Minibinder design against a short-chain dehydrogenase/reductase

The target was the short-chain dehydrogenase/reductase SDR from a Gammaproteobacteria bacterium.

Target sequence: MPSLLVTGANRGLGFAFARSYSAYGWKVIATCRAPEKATELQHLAKKSDSQVMIEKLDVLDHEAIDALAARHRGRSLDLLINNAGIVGPFPYAEHLKRQRFGTLDYELWTEVVRTNSFAPVKMAEAFLESLLLGKNPKIVSVSSTVGSNVESTIPSYLYGSSKATLNKVMTLLAQTLRKHEIIVALLCPGHAKTRMGLETNANIEVQDSCAGMCKLIDELTMSDTGTFTRYNGEPIAW

Starting binder sequence: NNRILSEEELNAIVEELNKLVEADPDFTKKAVREAKLYFRQMLKEFGDTLTLDMIIEFVDLFMEMRDLHPEDFDDDDDN

Here is the predicted structure of the unmutated complex.
């Protein structure tokens, strides 16, 4: 039975991954910062008859990451999904000023980089032994087109640079882990931007990005390591 | 769409964005309120350089934040 560990699994895309892989018959380690508040994830775990296990994890806490890996030592891991991420604290309107040249918030920037960029690397280090026991091991990190130097046009100093940093460190990790035949890939989820009606194409539909990403993940081979791809399979310019 | 938009054009676009989020059944009351504040702040911080492509990206970024942290937008937090 293949196994998944997914970070930030309490709601949204992370929860969608946990539910999808549970339906595929995988064992799922679903992490989140506050399991007691993750009502939908708790319901999924109960219905799964121990196929989905909830683990408390703040990805900024490196000792907690090491402890989690130690509790699962000797068990294989076939897929690590780095989904946990932040733009910054709520409310989100204030983040625009904090990311603007002239009013940049360097303490927030540090937190965003540690969460979005450093934690995925730390997760890979801590779970390397488990991945080495996997049959066809993959590390997938959820990135964003905002981190593309070519495709993004907005001045997102904090979030954009953190995703660009994630992109870079994951390409380095792909090189490092090639000898172990561990696939390392970056995927970008889709958004409902065309549903918002700003473009003139009236028949635009929102795709389920989780389903698209799951299909891509299943199809990954070592020839795909180090790639940056949309949920629909299109490559993203760096 | 990479020309810089006029103030009149920007105000019209934000008005249209407000209508779209108000009409979207997937938006909680809290999410609508936060989106409207976000669109207004976008104009305040970047209005003199905004193009339509940039506005689309900012809207996509807001949607990405909502998808990453949907709990920040739950009306249950107001109870």
């Amino acid at each position: 039975m293949p196994s998944l560990l997914v970070t930030g699994a309490n709601r949204g895309l992370g929860f969608a991954f946990a539910r999808s892989y549970s339906a595929y018959g995988w064992k799922v380690i679903a992490t989140c910062r506050a399991p007691e508040k993750a009502t939908e994830l708790q319901h999924l775990a109960k219905k799964s008859d121990s196929q989905v296990m909830i683990e408390k994890l703040d990805v900024l806490d490196h000792e907690a990451i090491d402890a989690l890996a130690a509790r699962h030592r000797g068990r294989s891991l076939d897929l690590l999904i780095n989904n946990a991420g932040i733009v910054g604290p709520f409310p989100y309107a204030e983040h625009l000023k904090r990311q603007r040249f002239g009013t940049l918030d360097y303490e927030l920037w540090t937190e965003v980089v540690r969460t979005n960029s450093f934690a995925p690397v730390k997760m890979a280090e801590a779970f390397l032994e488990s991945l080495l026991l996997g049959k066809n091991p993959k590390i997938v990190s959820v990135s964003s087109t905002v981190g593309s130097n070519v495709e993004s046009t907005i001045p997102s100093y904090l979030y954009g640079s953190s995703k660009a940093t994630l992109n870079k460190v994951m390409t380095l990790l792909a090189q490092t882990l090639r000898k172990h035949e561990i696939i390392v890939a970056l995927l970008c989820p889709g958004h409902a931007k065309t549903r918002m009606g700003l473009e003139t194409n009236a028949n635009i539909e929102v795709q389920d990005s989780c389903a698209g990403m799951c299909k891509l993940i299943d199809e990954l081979t070592m020839s795909d390591t180090g790639t940056f791809t949309r949920y629909n399979g299109e490559p993203i310019a760096w | 769409n990479n020309r810089i938009l006029s103030e009149e054009e920007l105000n019209a676009i934000v008005e249209e964005l407000n209508k779209l989020v108000e009409a979207d059944p997937d938006f909680t009351k809290k999410a609508v309120r936060e989106a409207k504040l976000y669109f207004r702040q976008m104009l305040k911080e970047f209005g003199d350089t905004l193009t339509l492509d940039m506005i689309i990206e900012f809207v996509d970024l807001f949607m990405e934040m909502r998808d990453l942290h949907p709990e920040d937008f739950d009306d249950d937090d107001d109870n």

The structures and each mutation's effect were inferred from computer predictions, not measured.

With Glu64→Ile, Asp67→Gln and Asp72→Val swapped in for trial 1, the design ended up a weaker predicted binder. The binder's Glu64 had hydrogen-bonded to target Ser144 and Tyr159, and its Asp72 to target Tyr92. Neither hydrophobic replacement could bond to those hydroxyls, a plausible cause. The starting design remained the current lead.

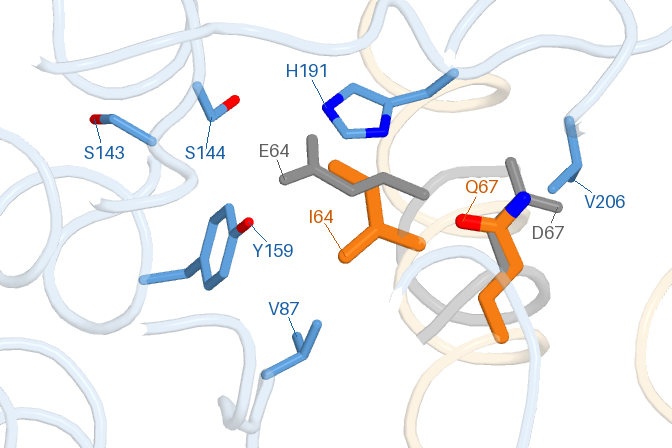
Glu64→Ile and Asp67→Gln near target Ser144, Tyr159 and His191, with old side chains gray, new ones orange and target residues blue. The close-ups each come from a single predicted structure, whose polar contacts are dashed; the discussion ignores those that don't recur across predictions.

According to the model, Leu20→Glu, Lys30→Leu and Phe46→Leu in trial 2 likely diminished binding greatly. No reliable pose emerged. Binder Leu20 had rested against target Met196, so placing a charge there may have been costly, though it was not tested alone.

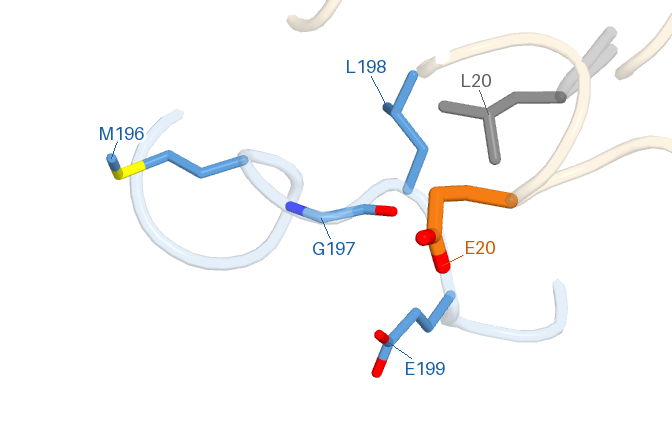
Leu20→Glu beside target Met196 and Leu198.

For Glu45→Asp, Phe46→Tyr and Phe58→Lys in trial 3, predicted binding was far down, and the binder could not be placed confidently. Its Glu45 had formed a salt bridge with target Arg100, and its Phe58 had touched target Leu96 and Ile154. Shortening the acid or burying a lysine could each have hurt.

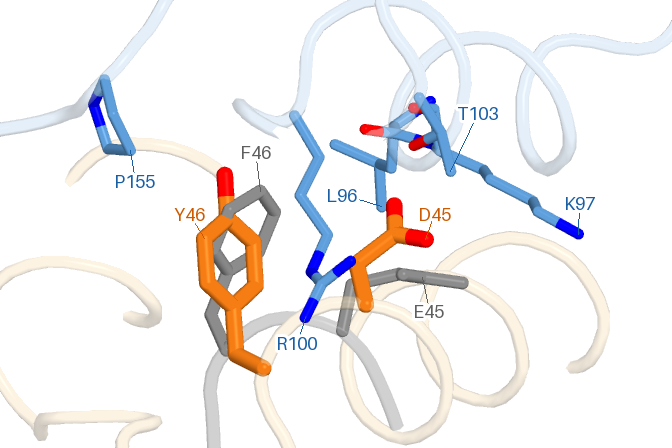
Glu45→Asp and Phe46→Tyr, laid onto the earlier pose, near target Leu96, Arg100 and Pro155.

Swapping in Ile56→Ala for trial 4 left a design predicted to bind much like the current lead, and it was not kept. The residue traded target Lys193 for Thr200, suggesting that its bulk was dispensable.

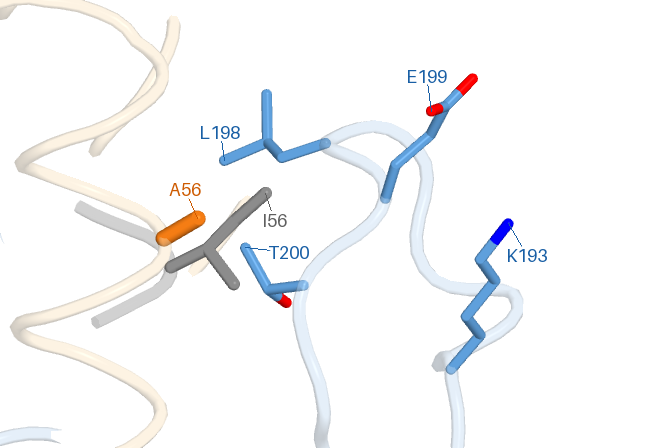
Ile56→Ala near target Lys193 and Thr200.

In trial 5, the model suggested that Asp53→Glu, Leu68→Val and His69→Ile likely diminished binding. Binder Ile69 met target Phe90 but lacked the histidine's hydrogen bond to the target's Gly85 backbone, while binder Val68 settled against target Gly85 and Ile86. The pose shifted, and the binder's first helix lost contacts with target Met196 and Leu198, perhaps outweighing the gains.

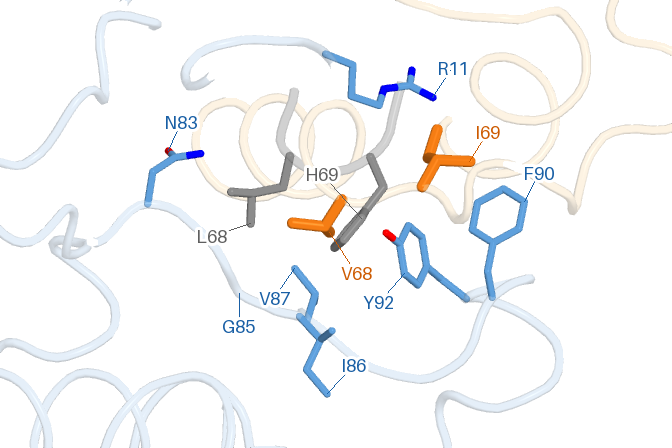
Leu68→Val and His69→Ile near target Gly85, Ile86 and Phe90.

The prediction for Phe46→Leu in trial 6 was essentially flat, and the current lead stood. Leucine retained target Pro155 but let go of Leu96 and Arg100. This tolerance pointed to the other mutations, or the combination, as the trouble in trial 2.

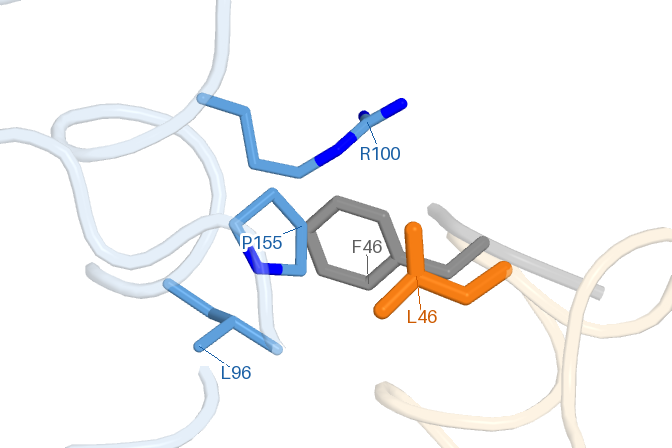
Phe46→Leu beside target Leu96, Arg100 and Pro155.

With Glu34→Leu, Glu45→Val and Asp72→Leu, trial 7 ended up a far weaker predicted binder, without a dependable pose. The replacements could supply neither the salt bridge to target Arg100 nor the hydrogen bond to target Tyr92, which may explain the drop.

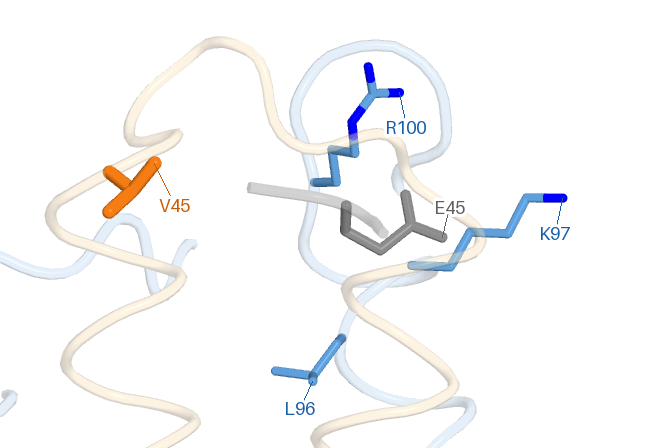
Glu45→Val, laid onto the earlier pose, near target Leu96, Lys97 and Arg100.

By the model's account, Asp67→Met in trial 8 likely enhanced binding. The aspartate had only grazed target Gly12, Leu13 and His191, whereas methionine nestled against target Pro189 and Val206. A flexible, nonpolar side chain probably suited this hydrophobic patch better than a short acid. This design became the current lead.

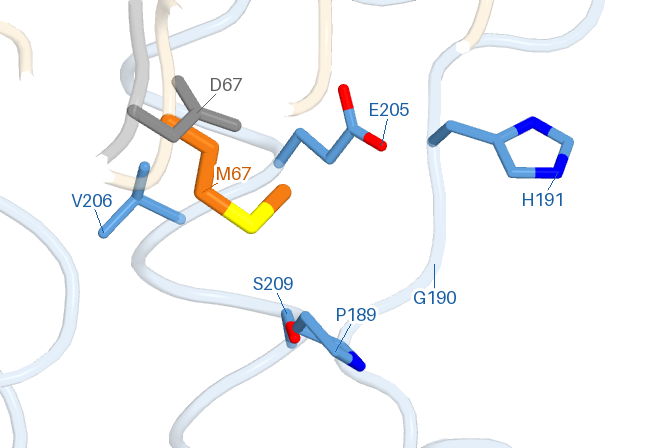
Asp67→Met near target Pro189, His191 and Val206.

For Met63→Asn in trial 9, computed binding was about flat. Both side chains lay against target Ala192, and the amide found no hydrogen-bond partner on the target. The mutation was not kept.

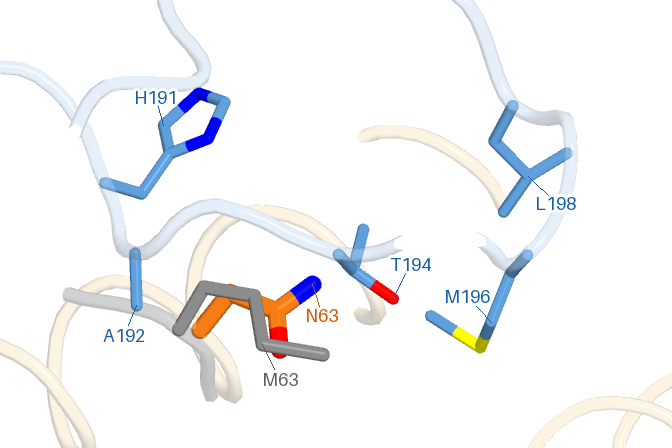
Met63→Asn beside target His191 and Ala192.

Swapping in Asp24→Asn, Phe58→Tyr and Met65→Ala for trial 10 gave a stronger predicted binder, and all three were carried forward. Binder residue 24 had no stable target contact before or after. Binder Tyr58 kept target Leu96 and Ile154 but lost Pro155, and binder Ala65 still touched target Val87 and Tyr92. These local contacts did not explain the gain. New packing elsewhere may have contributed, with binder Leu20 reaching target Leu198 and binder Met54 reaching target Thr153 and Ile154.

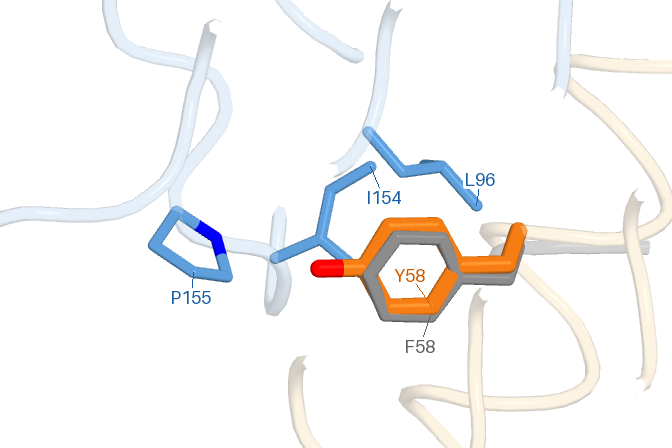
Phe58→Tyr near target Leu96, Ile154 and Pro155.

The model indicated that Tyr38→Thr, Met63→Thr and Asp74→Lys in trial 11 likely diminished binding sharply. Binder Thr38 gave up the ring's packing against target Tyr92 and Leu96, and the charge reversal at binder position 74 removed a salt bridge to target Arg11. Binder Glu71 paired with that arginine instead, apparently without making up the losses.

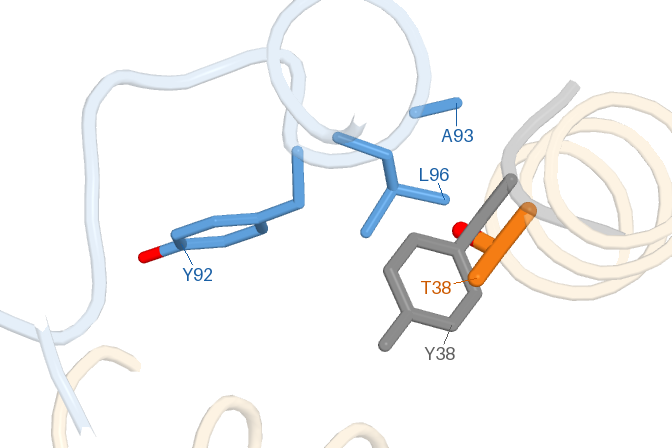
Tyr38→Thr beside target Tyr92, Ala93 and Leu96.

For Asp60→Gly, Met63→Asn and Asp72→Asn in trial 12, predicted binding was up, making this the current lead. Binder Asn63 now hydrogen-bonded to the target backbone at Asn201 and Ile204, binder Asn72 preserved the bond to target Tyr92, and binder Asn24 gained one to target Glu205. Since Met63→Asn had been neutral in trial 9, any benefit probably depended on its surroundings. Binder Gly60, which hardly touched the target, may have made room, but no mutation could be credited alone.

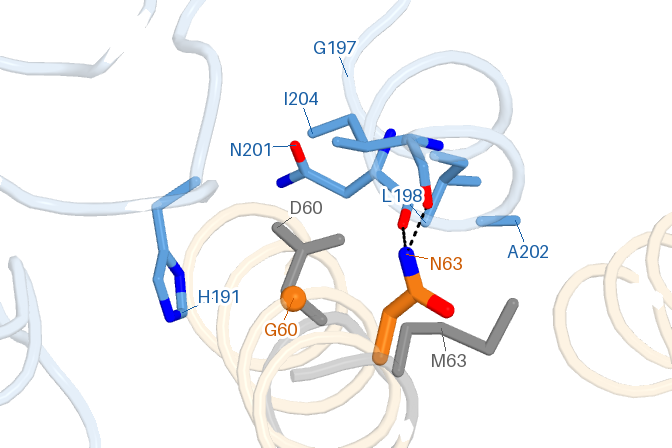
Met63→Asn and Asp60→Gly near target His191, Asn201 and Ile204.

With Tyr38→Phe in trial 13, the design was expected to bind much like the current lead, which stayed. Either ring lay against target Tyr92, Ala93 and Leu96, so the hydroxyl seemed unnecessary.

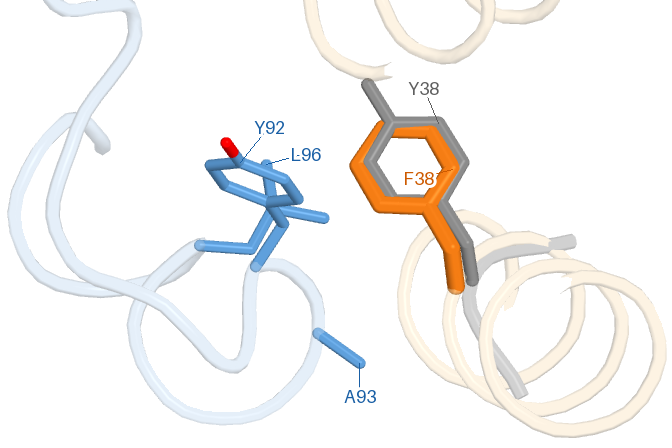
Tyr38→Phe beside target Tyr92, Ala93 and Leu96.

As modelled, Ile55→Glu, Met67→Tyr and Pro70→Tyr in trial 14 likely diminished binding severely, leaving no trustworthy pose. In the current lead, Met67 fitted among target Leu13, Pro189, Ile204 and Val206, and the binder's Pro70 sat against target Arg11 and Gly12. Bulky rings may have crowded these sites, though the added charge could also have mattered.

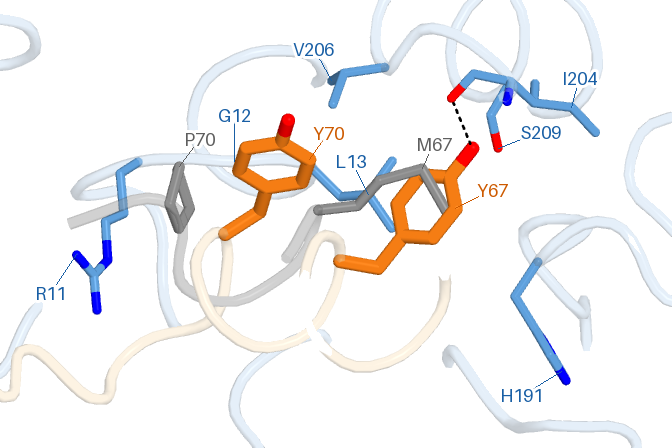
Met67→Tyr and Pro70→Tyr near target Arg11, Gly12, Leu13 and Val206.

For Glu34→Lys, Leu68→Tyr and Glu71→Met in trial 15, computed binding was far down. Binder Tyr68 gained a hydrogen bond to target Lys163, but binder residues 30 and 34 both lost contact with target Phe90, and binder Asn24 lost its bond to target Glu205. The losses seemingly outweighed the new bond.

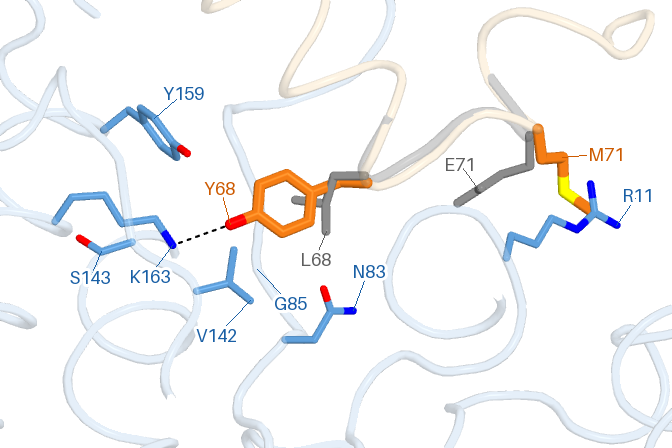
Leu68→Tyr and Glu71→Met near target Arg11, Gly85 and Lys163.

Swapping in Ile56→Glu for trial 16 left predicted binding about level with the current lead, and it was not kept. Glutamate lay against target Gly197 and Leu198 as isoleucine had, again suggesting a permissive position.

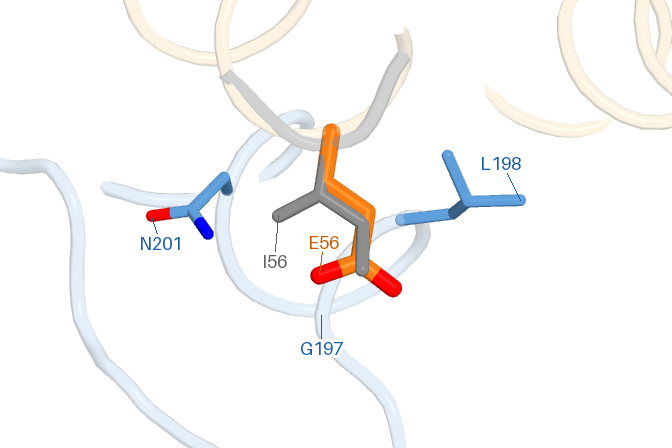
Ile56→Glu beside target Gly197, Leu198 and Asn201.

According to the model, Glu16→Met, Phe46→Met and Gly60→Lys in trial 17 likely diminished binding greatly. Binder Met46 kept target Arg100 but lost Gln99 and Pro155. Binder Lys60 made hydrogen bonds with target His191 and Ala192, yet contacts elsewhere with target Glu205, Lys97 and Leu96 were lost. Because leucine had been tolerated at position 46, the long, charged lysine was a reasonable suspect, although that leucine had kept the proline contact.

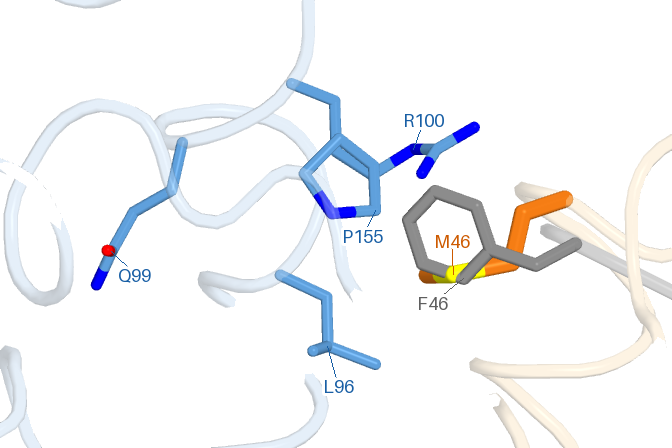
Phe46→Met near target Gln99, Arg100 and Pro155.

The best design came from trial 12 and was predicted to bind far better than the start, with a confidently modelled interface. It carried Asp24→Asn, Phe58→Tyr, Asp60→Gly, Met63→Asn, Met65→Ala, Asp67→Met and Asp72→Asn.

Final binder sequence: NNRILSEEELNAIVEELNKLVEANPDFTKKAVREAKLYFRQMLKEFGDTLTLDMIIEYVGLFNEARMLHPENFDDDDDN

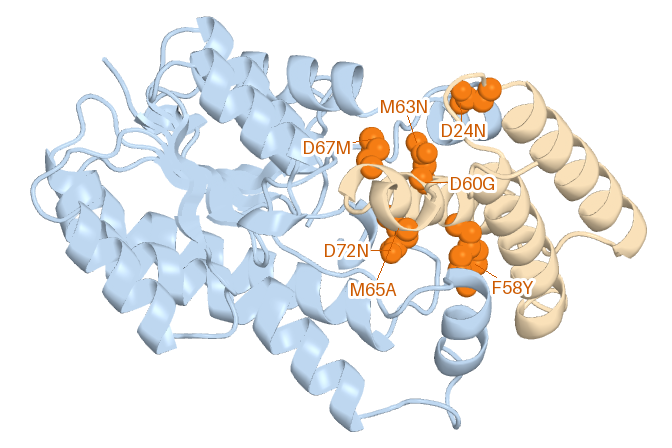
The final complex, with the target pale blue, the binder pale orange and side chains that differ from the start as orange spheres.

The predictions favored an interface built around the binder's third helix. The clearest preference was for a flexible hydrophobic residue, methionine, at position 67 against target Pro189 and Val206. Binder Glu57 bonded to target Ser152 and Thr153, and binder Glu64 to target Ser144, Tyr159 and His191, though neither was varied alone. Small residues at binder positions 60 and 65, an amide at 63 and an aromatic ring at 58 were favored in combination.

Elsewhere on the binder, the favored designs kept a ring at 38 against target Tyr92 and Leu96, acids at 45 and 74 facing target Arg100 and Arg11, and a hydrogen-bonding residue at 72 for target Tyr92. Binder position 56 accepted alanine or glutamate, and 46 accepted leucine. The predictions argued against replacing polar anchors with hydrophobic residues, putting charges at binder positions 20 or 58, and adding bulk at 60 or large rings at 67, 68 and 70, although each of these cautions rested on mutations made together.